Client: The target is the WGR domain protein from Leptospira, possibly a single domain of it: MKHHLTYKDDKSDKFWNIEVSGTSFTVTYGKTGTAGQTSVKDFDTEEKCLKEVQKLLSEKLKKGYMEGEERASSAPVAKKMHRRKSRR

The starting nanobody, numbered sequentially, is: QVQLVESGGGLVQAGGSLRLSCAASGRTFSIAYVGWFRQAQGKEREFVATINWSNGRTYYTNSVKGRFTISRDDATNTVYLQMNSLKPEDTAIYYCAALLRRGPVMTIGVDEMDYWGQGTQVTVSS

Predicted complex (target, then binder):
């Protein structure tokens, strides 16, 4: 089970991905276009793992994250790497 | 107390391979997870791979899946990271880290680990 969430406003452009594997899940998160950070959370039962996943998804959606494409890909490379400032 | 010593780093051409070793000593029976993390110059330390000490389950960050393999040798309390198809972006100091068992729910990540090794440099030239 995989979910890909994004959050974008005038100050932020970030992603949050979660993938379930048995009694654990892996979260990958960070600025859109970067690899981000990865964290693994391990539980003693699959039921507890899935309950936490649903809780985290609900919290992210409440904060304004939007469900995106359902992919197991890394974050898009270099989407926000235009750091050039040429305005006056 | 747990001590971790990394070895096996070095310079390799892109497409090449290296095997890192992490020898654990001390209270190794308390270890729940051993993992590899890396830090490129000017970047934050990031998760690479981890292995559950008791059941051998493995987890990888997406950018290394299919190229890196974490494994363990119980007889020597040594964890390995086999790194194949190396890319310049894999260049970093690689750290071994251990998480001690602390309950039925555990989080493995850069901010959660109990013990760290000194690191070993991996440089991948193009």
């Amino acid at each position: 089970m995989k979910h890909h969430l994004t959050y974008k406003d005038d100050k932020s452009d970030k992603f949050w991905n979660i993938e379930v594997s048995g009694t654990s899940f892996t979260v990958t998160y960070g600025k859109t276009g970067t690899a981000g950070q990865t964290s693994v959370k391990d539980f003693d039962t699959e039921e507890k793992c899935l309950k936490e996943v649903q809780k985290l998804l609900s919290e992210k959606l409440k904060k304004g994250y939007m469900e995106g494409e359902e992919r197991a890909s890394s974050a898009p490379v270099a989407k926000k790497m235009h750091r050039r400032k040429s305005r006056r | 107390q747990v001590q971790l010593v990394e070895s096996g780093g070095g310079l390799v051409q892109a497409g090449g391979s290296l095997r890192l070793s992490c020898a654990a000593s001390g209270r190794t029976f308390s270890i729940a997870y051993v993992g590899w993390f890396r830090q490129a110059q000017g970047k934050e330390r990031e998760f690479v791979a981890t292995i559950n000490w008791s059941n051998g389950r493995t987890y990888y960050t997406n950018s290394v899946k299919g190229r890196f393999t974490i494994s363990r040798d119980d007889a020597t309390n040594t964890v390995y990271l086999q790194m194949n198809s190396l890319k310049p972006e894999d260049t970093a100091i690689y750290y071994c880290a251990a998480l001690l068992r602390r309950g039925p729910v555990m989080t493995i990540g850069v901010d959660e680990m109990d013990y760290w090794g000194q690191g070993t440099q991996v440089t991948v030239s193009s």

Consultant: All structures and binding changes here are computed predictions, not measurements.

Client: Tell me plainly whether Tyr33Asn is predicted to help or harm binding.

Consultant: It harms predicted binding severely. Tyr33, in the binder's CDR1, lies against target Asp42 and hydrogen-bonds to it. With asparagine, no reliable complex emerges, perhaps because it is polar but too short.

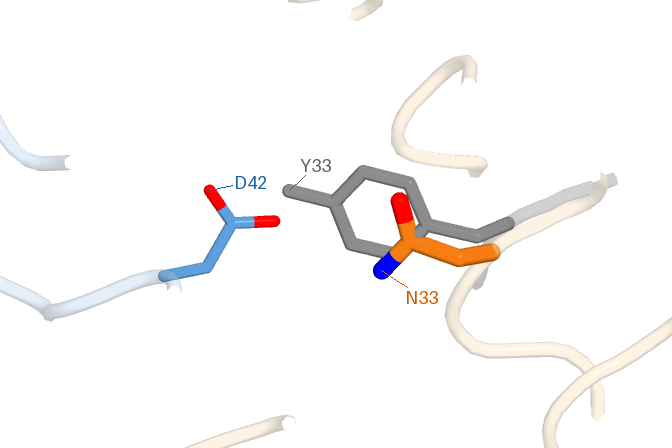
Tyr33Asn beside target Asp42, with the old side chain gray, the new one orange and the target's residues blue. Each close-up shows one of several predicted models, with close polar atoms joined by dashes; the text counts only contacts that most of the models share.

Client: Would Tyr33Leu be a step backward?

Consultant: Yes, predicted binding worsens greatly, and the binder's placement is uncertain. Leucine offers a hydrophobic surface but cannot hydrogen-bond to target Asp42, so packing alone seems insufficient.

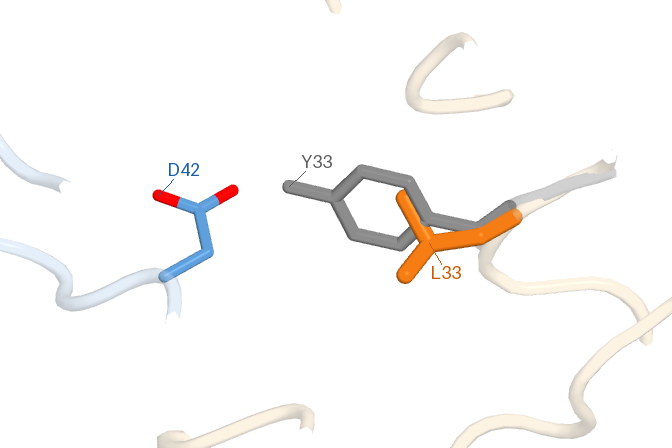
Tyr33Leu beside target Asp42.

Client: How would you describe the expected impact of Asn52Asp/Tyr59Ser?

Consultant: Strongly negative, most likely, with no dependable binding arrangement. In CDR2, Asn52 only grazes target Asp42, while Tyr59 hydrogen-bonds to target Ser24 and covers Ser24 and Val40. A new acid could repel Asp42, and serine gives up the ring; either could be responsible.

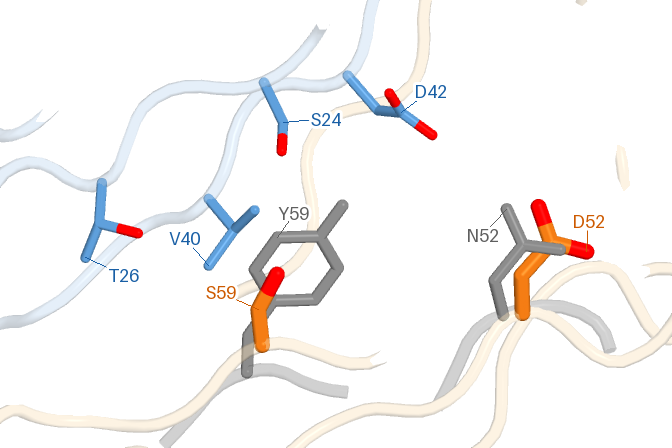
Asn52Asp/Tyr59Ser with target Ser24, Thr26, Val40 and Asp42.

Client: Does Tyr33Trp/Ile108Pro compromise predicted binding relative to the baseline?

Consultant: Yes, badly, and the modelled complex becomes unreliable. Ile108, in CDR3, rests against target Val40 and pairs with its backbone. Proline lacks the amide hydrogen for strand pairing, while tryptophan removes the hydroxyl available to target Asp42. Their effects cannot be separated.

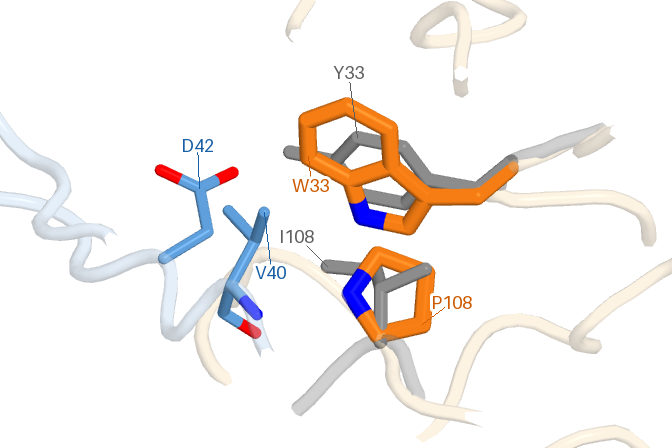
Tyr33Trp/Ile108Pro laid onto the earlier design's pose, with target Val40 and Asp42.

Client: Is the Tyr59Asp variant expected to bind less well than the baseline?

Consultant: Yes, far less well, with no convincing placement. Tyrosine serves both polar Ser24 and hydrophobic Val40 on the target, whereas a short, charged aspartate probably makes poor cover for that patch.

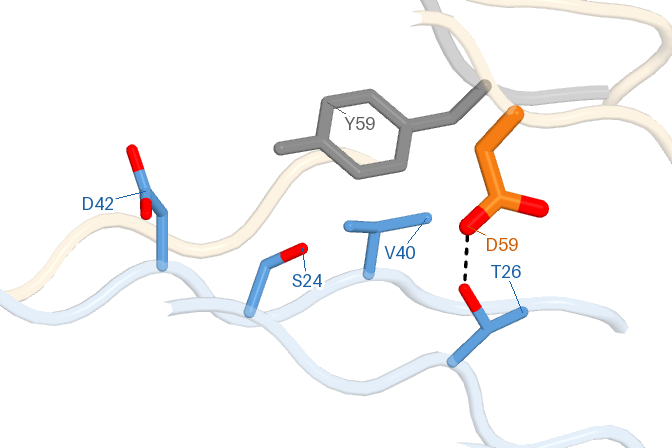
Tyr59Asp with target Ser24, Thr26, Val40 and Asp42.

Client: Tell me plainly whether Pro104Phe/Thr107Asn helps or harms.

Consultant: It harms predicted binding. In CDR3, Phe104 keeps proline's packing and backbone hydrogen bond with Asp44 in a target loop, and Asn107 meets target Lys41 more fully than threonine does. The contacts don't explain the decline.

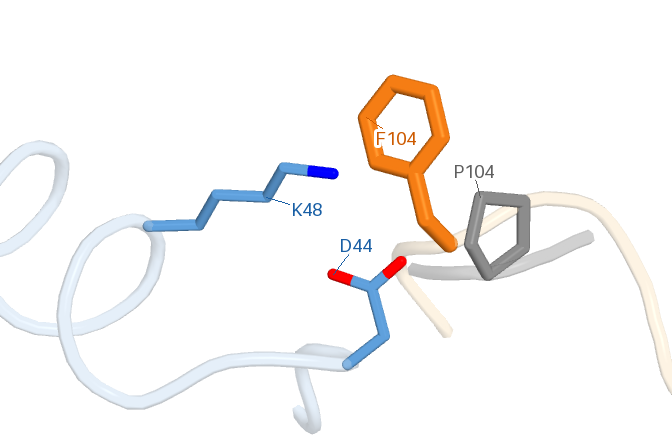
Pro104Phe with target Asp44 and Lys48.

Client: Would Met106Tyr/Ile108Val be a step backward?

Consultant: No, a predicted step forward, and it becomes the baseline. Both CDR3 positions keep their backbone pairing, 106 with target Asp42 and 108 with target Val40. Val108 loses isoleucine's packing there but adds a backbone hydrogen bond involving target Ser39. That may help, though neither substitution can take the credit alone.

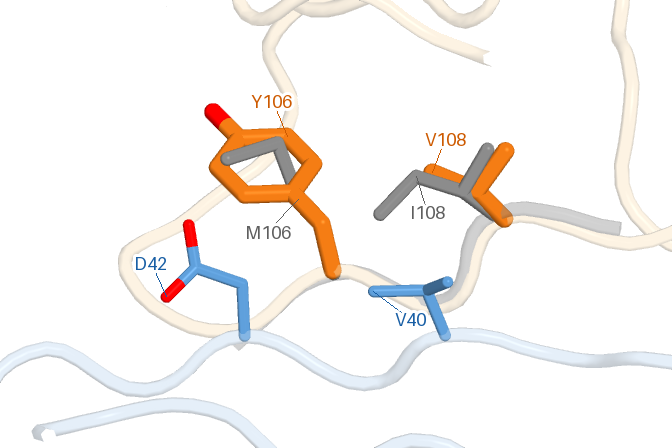
Met106Tyr/Ile108Val with target Val40 and Asp42.

Client: How would you describe the predicted impact of Gly56Arg/Tyr106Met?

Consultant: Positive, most likely, so the baseline now carries Arg56 and Val108, with methionine restored at 106. Position 56, in CDR2, has no consistent target contact before or after. Residue 106 still pairs with target Asp42, and Val108 loses its bond to target Ser39. Nothing in these contacts accounts for the gain.

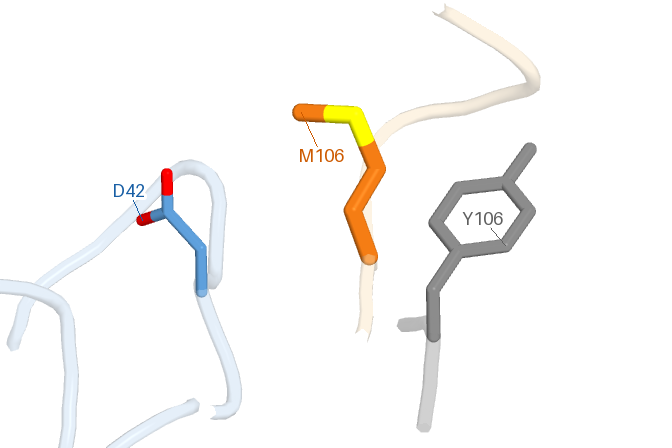
Tyr106Met beside target Asp42.

Client: Does Thr107Leu/Val108Tyr compromise binding relative to that baseline?

Consultant: Yes, severely in the prediction, which finds no trustworthy complex. Thr107 only skims target Ser39, Val40 and Lys41, while Val108 pairs with Val40's backbone. Replacing both strand-favoring, beta-branched residues with larger ones may disturb that pairing.

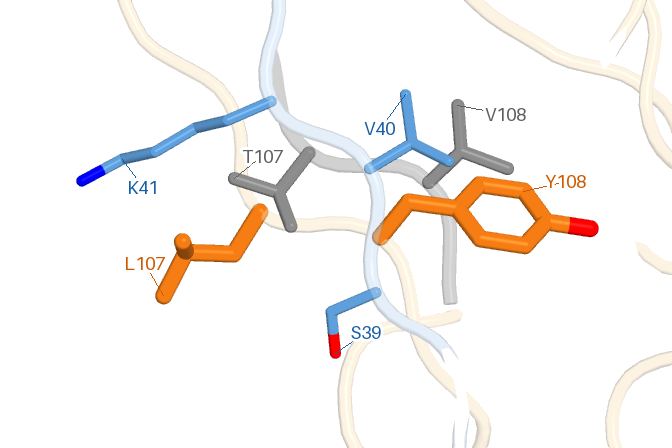
Thr107Leu/Val108Tyr with target Ser39, Val40 and Lys41.

Client: Does the Val105Asp/Val110Ile variant bind less well?

Consultant: Yes, much less well, as modelled. In CDR3, Val105 nestles against target Lys41 and Phe43, but aspartate hardly reaches Lys41 and leaves Phe43. Ile110 preserves valine's contact with target Gln37. Elsewhere, the binder loses Tyr33's packing against target Asp42, Thr61's hydrogen bond to target Thr38 and Lys65's salt bridge with target Glu19. I suspect the charge at 105, but this pair doesn't isolate it.

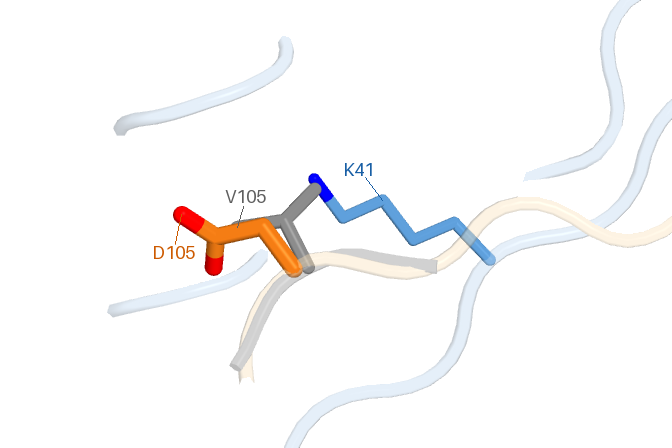
Val105Asp beside target Lys41, with the old binder laid onto the new pose.

Client: Tell me plainly whether Pro104Leu/Thr107Asn helps or harms.

Consultant: It harms predicted binding greatly, leaving the placement unresolved. Pro104 normally lies against target Asp44 and bonds to its backbone, while Thr107 makes only glancing contacts. Proline's rigidity may matter, but both candidates replacing it also carry Asn107, so the cause remains open.

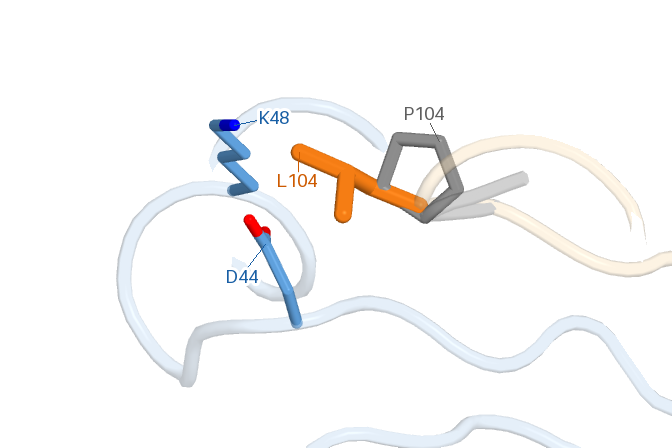
Pro104Leu with target Asp44 and Lys48.

Client: Would Gly109Ser be a step backward?

Consultant: No, more like standing still in predicted binding, so glycine stays. Gly109, in CDR3, brushes target Thr38 and Ser39. Serine settles against Ser39, suggesting room for a small side chain but little reward.

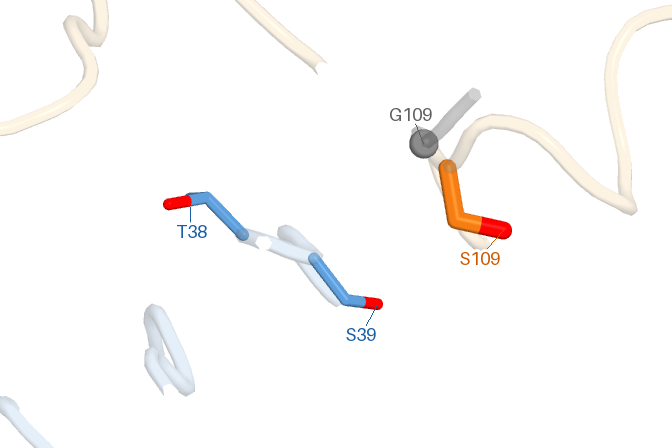
Gly109Ser with target Thr38 and Ser39.

Client: How would you describe the expected impact of Gly109Leu?

Consultant: Very negative, most likely. Leucine scarcely meets target Ser39. Binder residues 106 to 108 gain packing, but framework Arg45 and Phe47 lose their backbone hydrogen bonds involving target Gln37, and Tyr59 no longer rests against target Ser24. Bulk here seems to shift the interface.

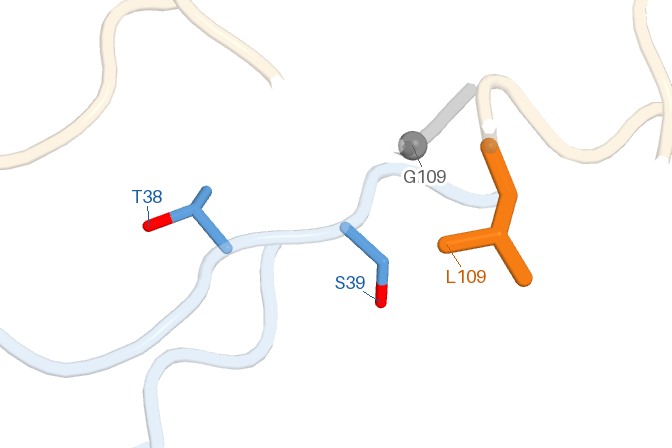
Gly109Leu with target Thr38 and Ser39.

Client: Does Val105Pro compromise binding relative to the baseline?

Consultant: No, it's a predicted improvement, and Pro105 is carried forward. It keeps valine's contacts with target Lys41 and Phe43, although binder Pro104 loses its backbone bond to target Asp44. No new contact explains the gain; proline may steady the loop while retaining a compact nonpolar surface.

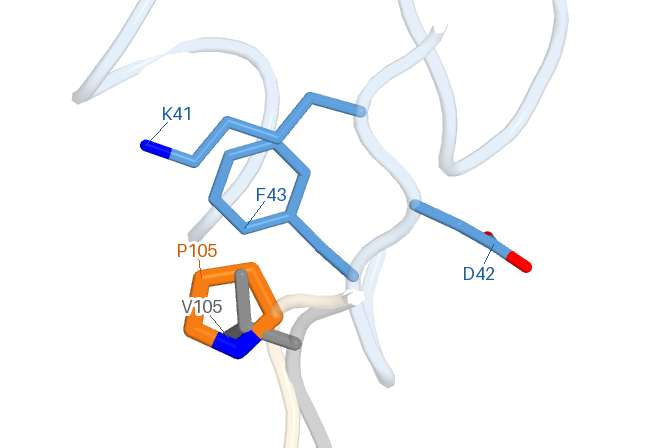
Val105Pro with target Lys41, Asp42 and Phe43.

Client: Is the Pro105Asp/Val108Ile variant expected to bind less well?

Consultant: Yes, far less well. On the target, Asp105 keeps Phe43, hydrogen-bonds to Asp44's backbone and forms a salt bridge with Lys48, but it leaves Lys41 and sits near Asp44's like charge. Ile108 adds packing against target Val40 and a backbone bond involving target Ser39, while binder Val110 loses target Gln37. Repulsion and the cost of shedding water around aspartate may outweigh the new bonds.

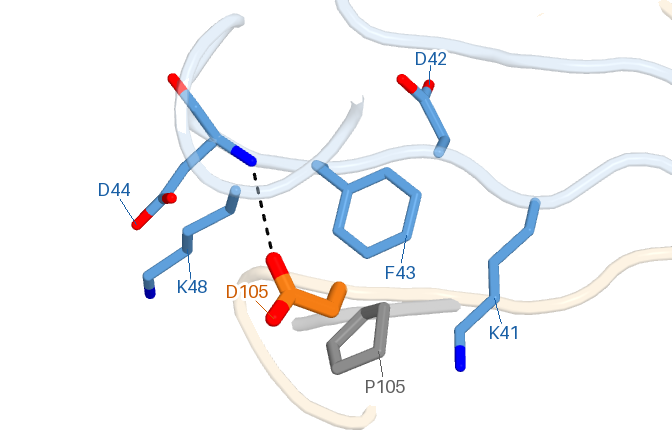
Pro105Asp with target Lys41, Asp42, Phe43, Asp44 and Lys48.

Client: Tell me plainly whether Tyr59Asn/Thr107Leu helps or harms.

Consultant: It harms predicted binding heavily. Asn59 still touches target Val40 but trades target Ser24 for a hydrogen bond to Thr26, and binder Arg57 loses a hydrogen bond to target Ser21. Leu107 sits more closely against target Lys41 than threonine does. A loosened CDR2 is plausible, though leucine may share the blame.

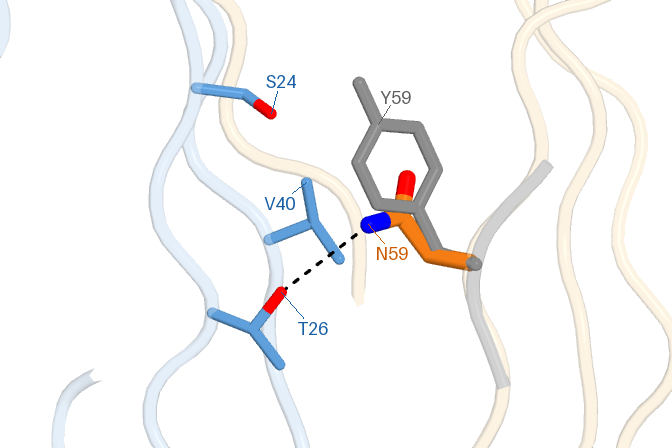
Tyr59Asn with target Ser24, Thr26 and Val40.

Client: Would Val108Ile alone be a step backward?

Consultant: No, predicted binding essentially stands still, and valine stays. Isoleucine keeps the backbone pairing with target Val40 and adds side-chain contact to no evident benefit. That points to aspartate as the problem in Pro105Asp/Val108Ile.

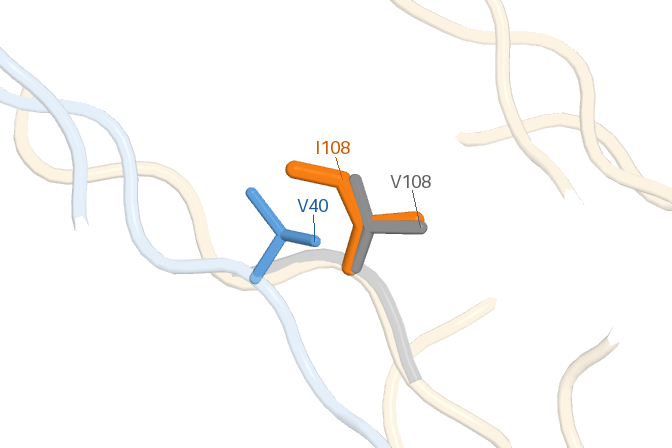
Val108Ile beside target Val40.

Client: How would you describe the predicted impact of Tyr59Thr?

Consultant: Negative, most likely. Threonine retains target Val40 but loses target Ser24. Binder Arg57 and Thr61 also lose their hydrogen bonds to target Ser21 and Thr38, respectively, although Val108 gains a backbone bond involving target Ser39. Tyrosine's reach seems to support its neighbors' contacts too.

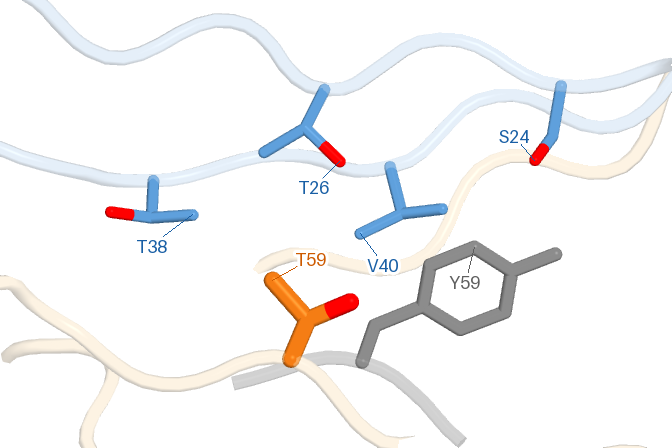
Tyr59Thr with target Ser24, Thr26, Thr38 and Val40.

Client: Does Met106Ile/Val110Gln compromise binding relative to the baseline?

Consultant: Yes, predicted binding falls. Ile106 keeps the backbone pairing with target Asp42, but Gln110 makes only faint contact with target Gln37, where valine sits snugly. Binder Phe47 also loses its backbone bond involving Gln37. The visible losses suggest position 110, without clearing isoleucine.

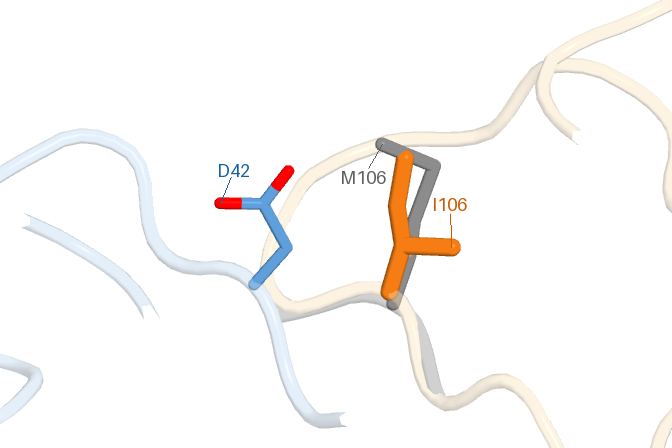
Met106Ile beside target Asp42.

Client: Which design comes out best overall?

Consultant: The one carrying Gly56Arg/Val105Pro/Ile108Val, which has a confidently modelled interface and is predicted to bind far better than the start: QVQLVESGGGLVQAGGSLRLSCAASGRTFSIAYVGWFRQAQGKEREFVATINWSNRRTYYTNSVKGRFTISRDDATNTVYLQMNSLKPEDTAIYYCAALLRRGPPMTVGVDEMDYWGQGTQVTVSS

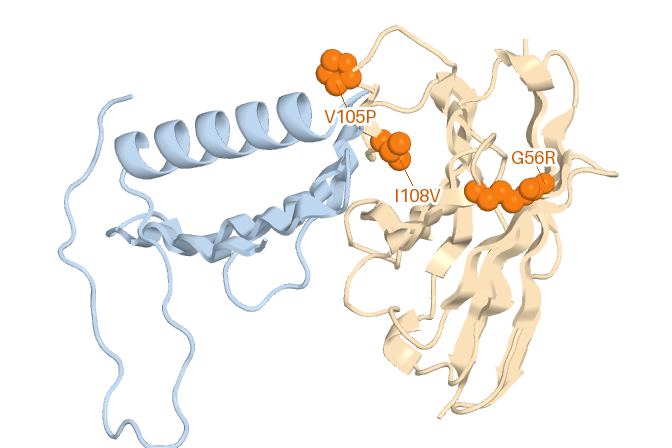
The whole final complex, with the target pale blue, the binder pale orange and side chains that differ from the start as orange spheres.

Client: What does this target want from a binder?

Consultant: The predictions favor a CDR3 that pairs with the target's strand, backbone to backbone, through binder 106 at Asp42 and binder 108 at Val40. Methionine works at 106, and either valine or isoleucine at 108. They favor compact nonpolar side chains nearby: Pro104 against target Asp44, proline over valine at 105 against target Lys41 and Phe43, and Val110 against target Gln37. Position 109 does best small, as glycine or serine.

Both binder tyrosines appear important, combining a ring with a hydrogen-bonding tip: Tyr33 for target Asp42, and Tyr59 for target Ser24 and Val40. Binder Arg57 and Thr61 add hydrogen bonds to target Ser21 and Thr38, while framework Arg45 and Phe47 hold target Gln37. Arg56 is retained without a demonstrated role.

The predictions argue against replacing either tyrosine, putting aspartate at 105 or adding bulk at 109. Proline or tyrosine at 108 is suspect, though each appears only alongside another substitution. Extra contacts alone do not reliably improve predicted binding.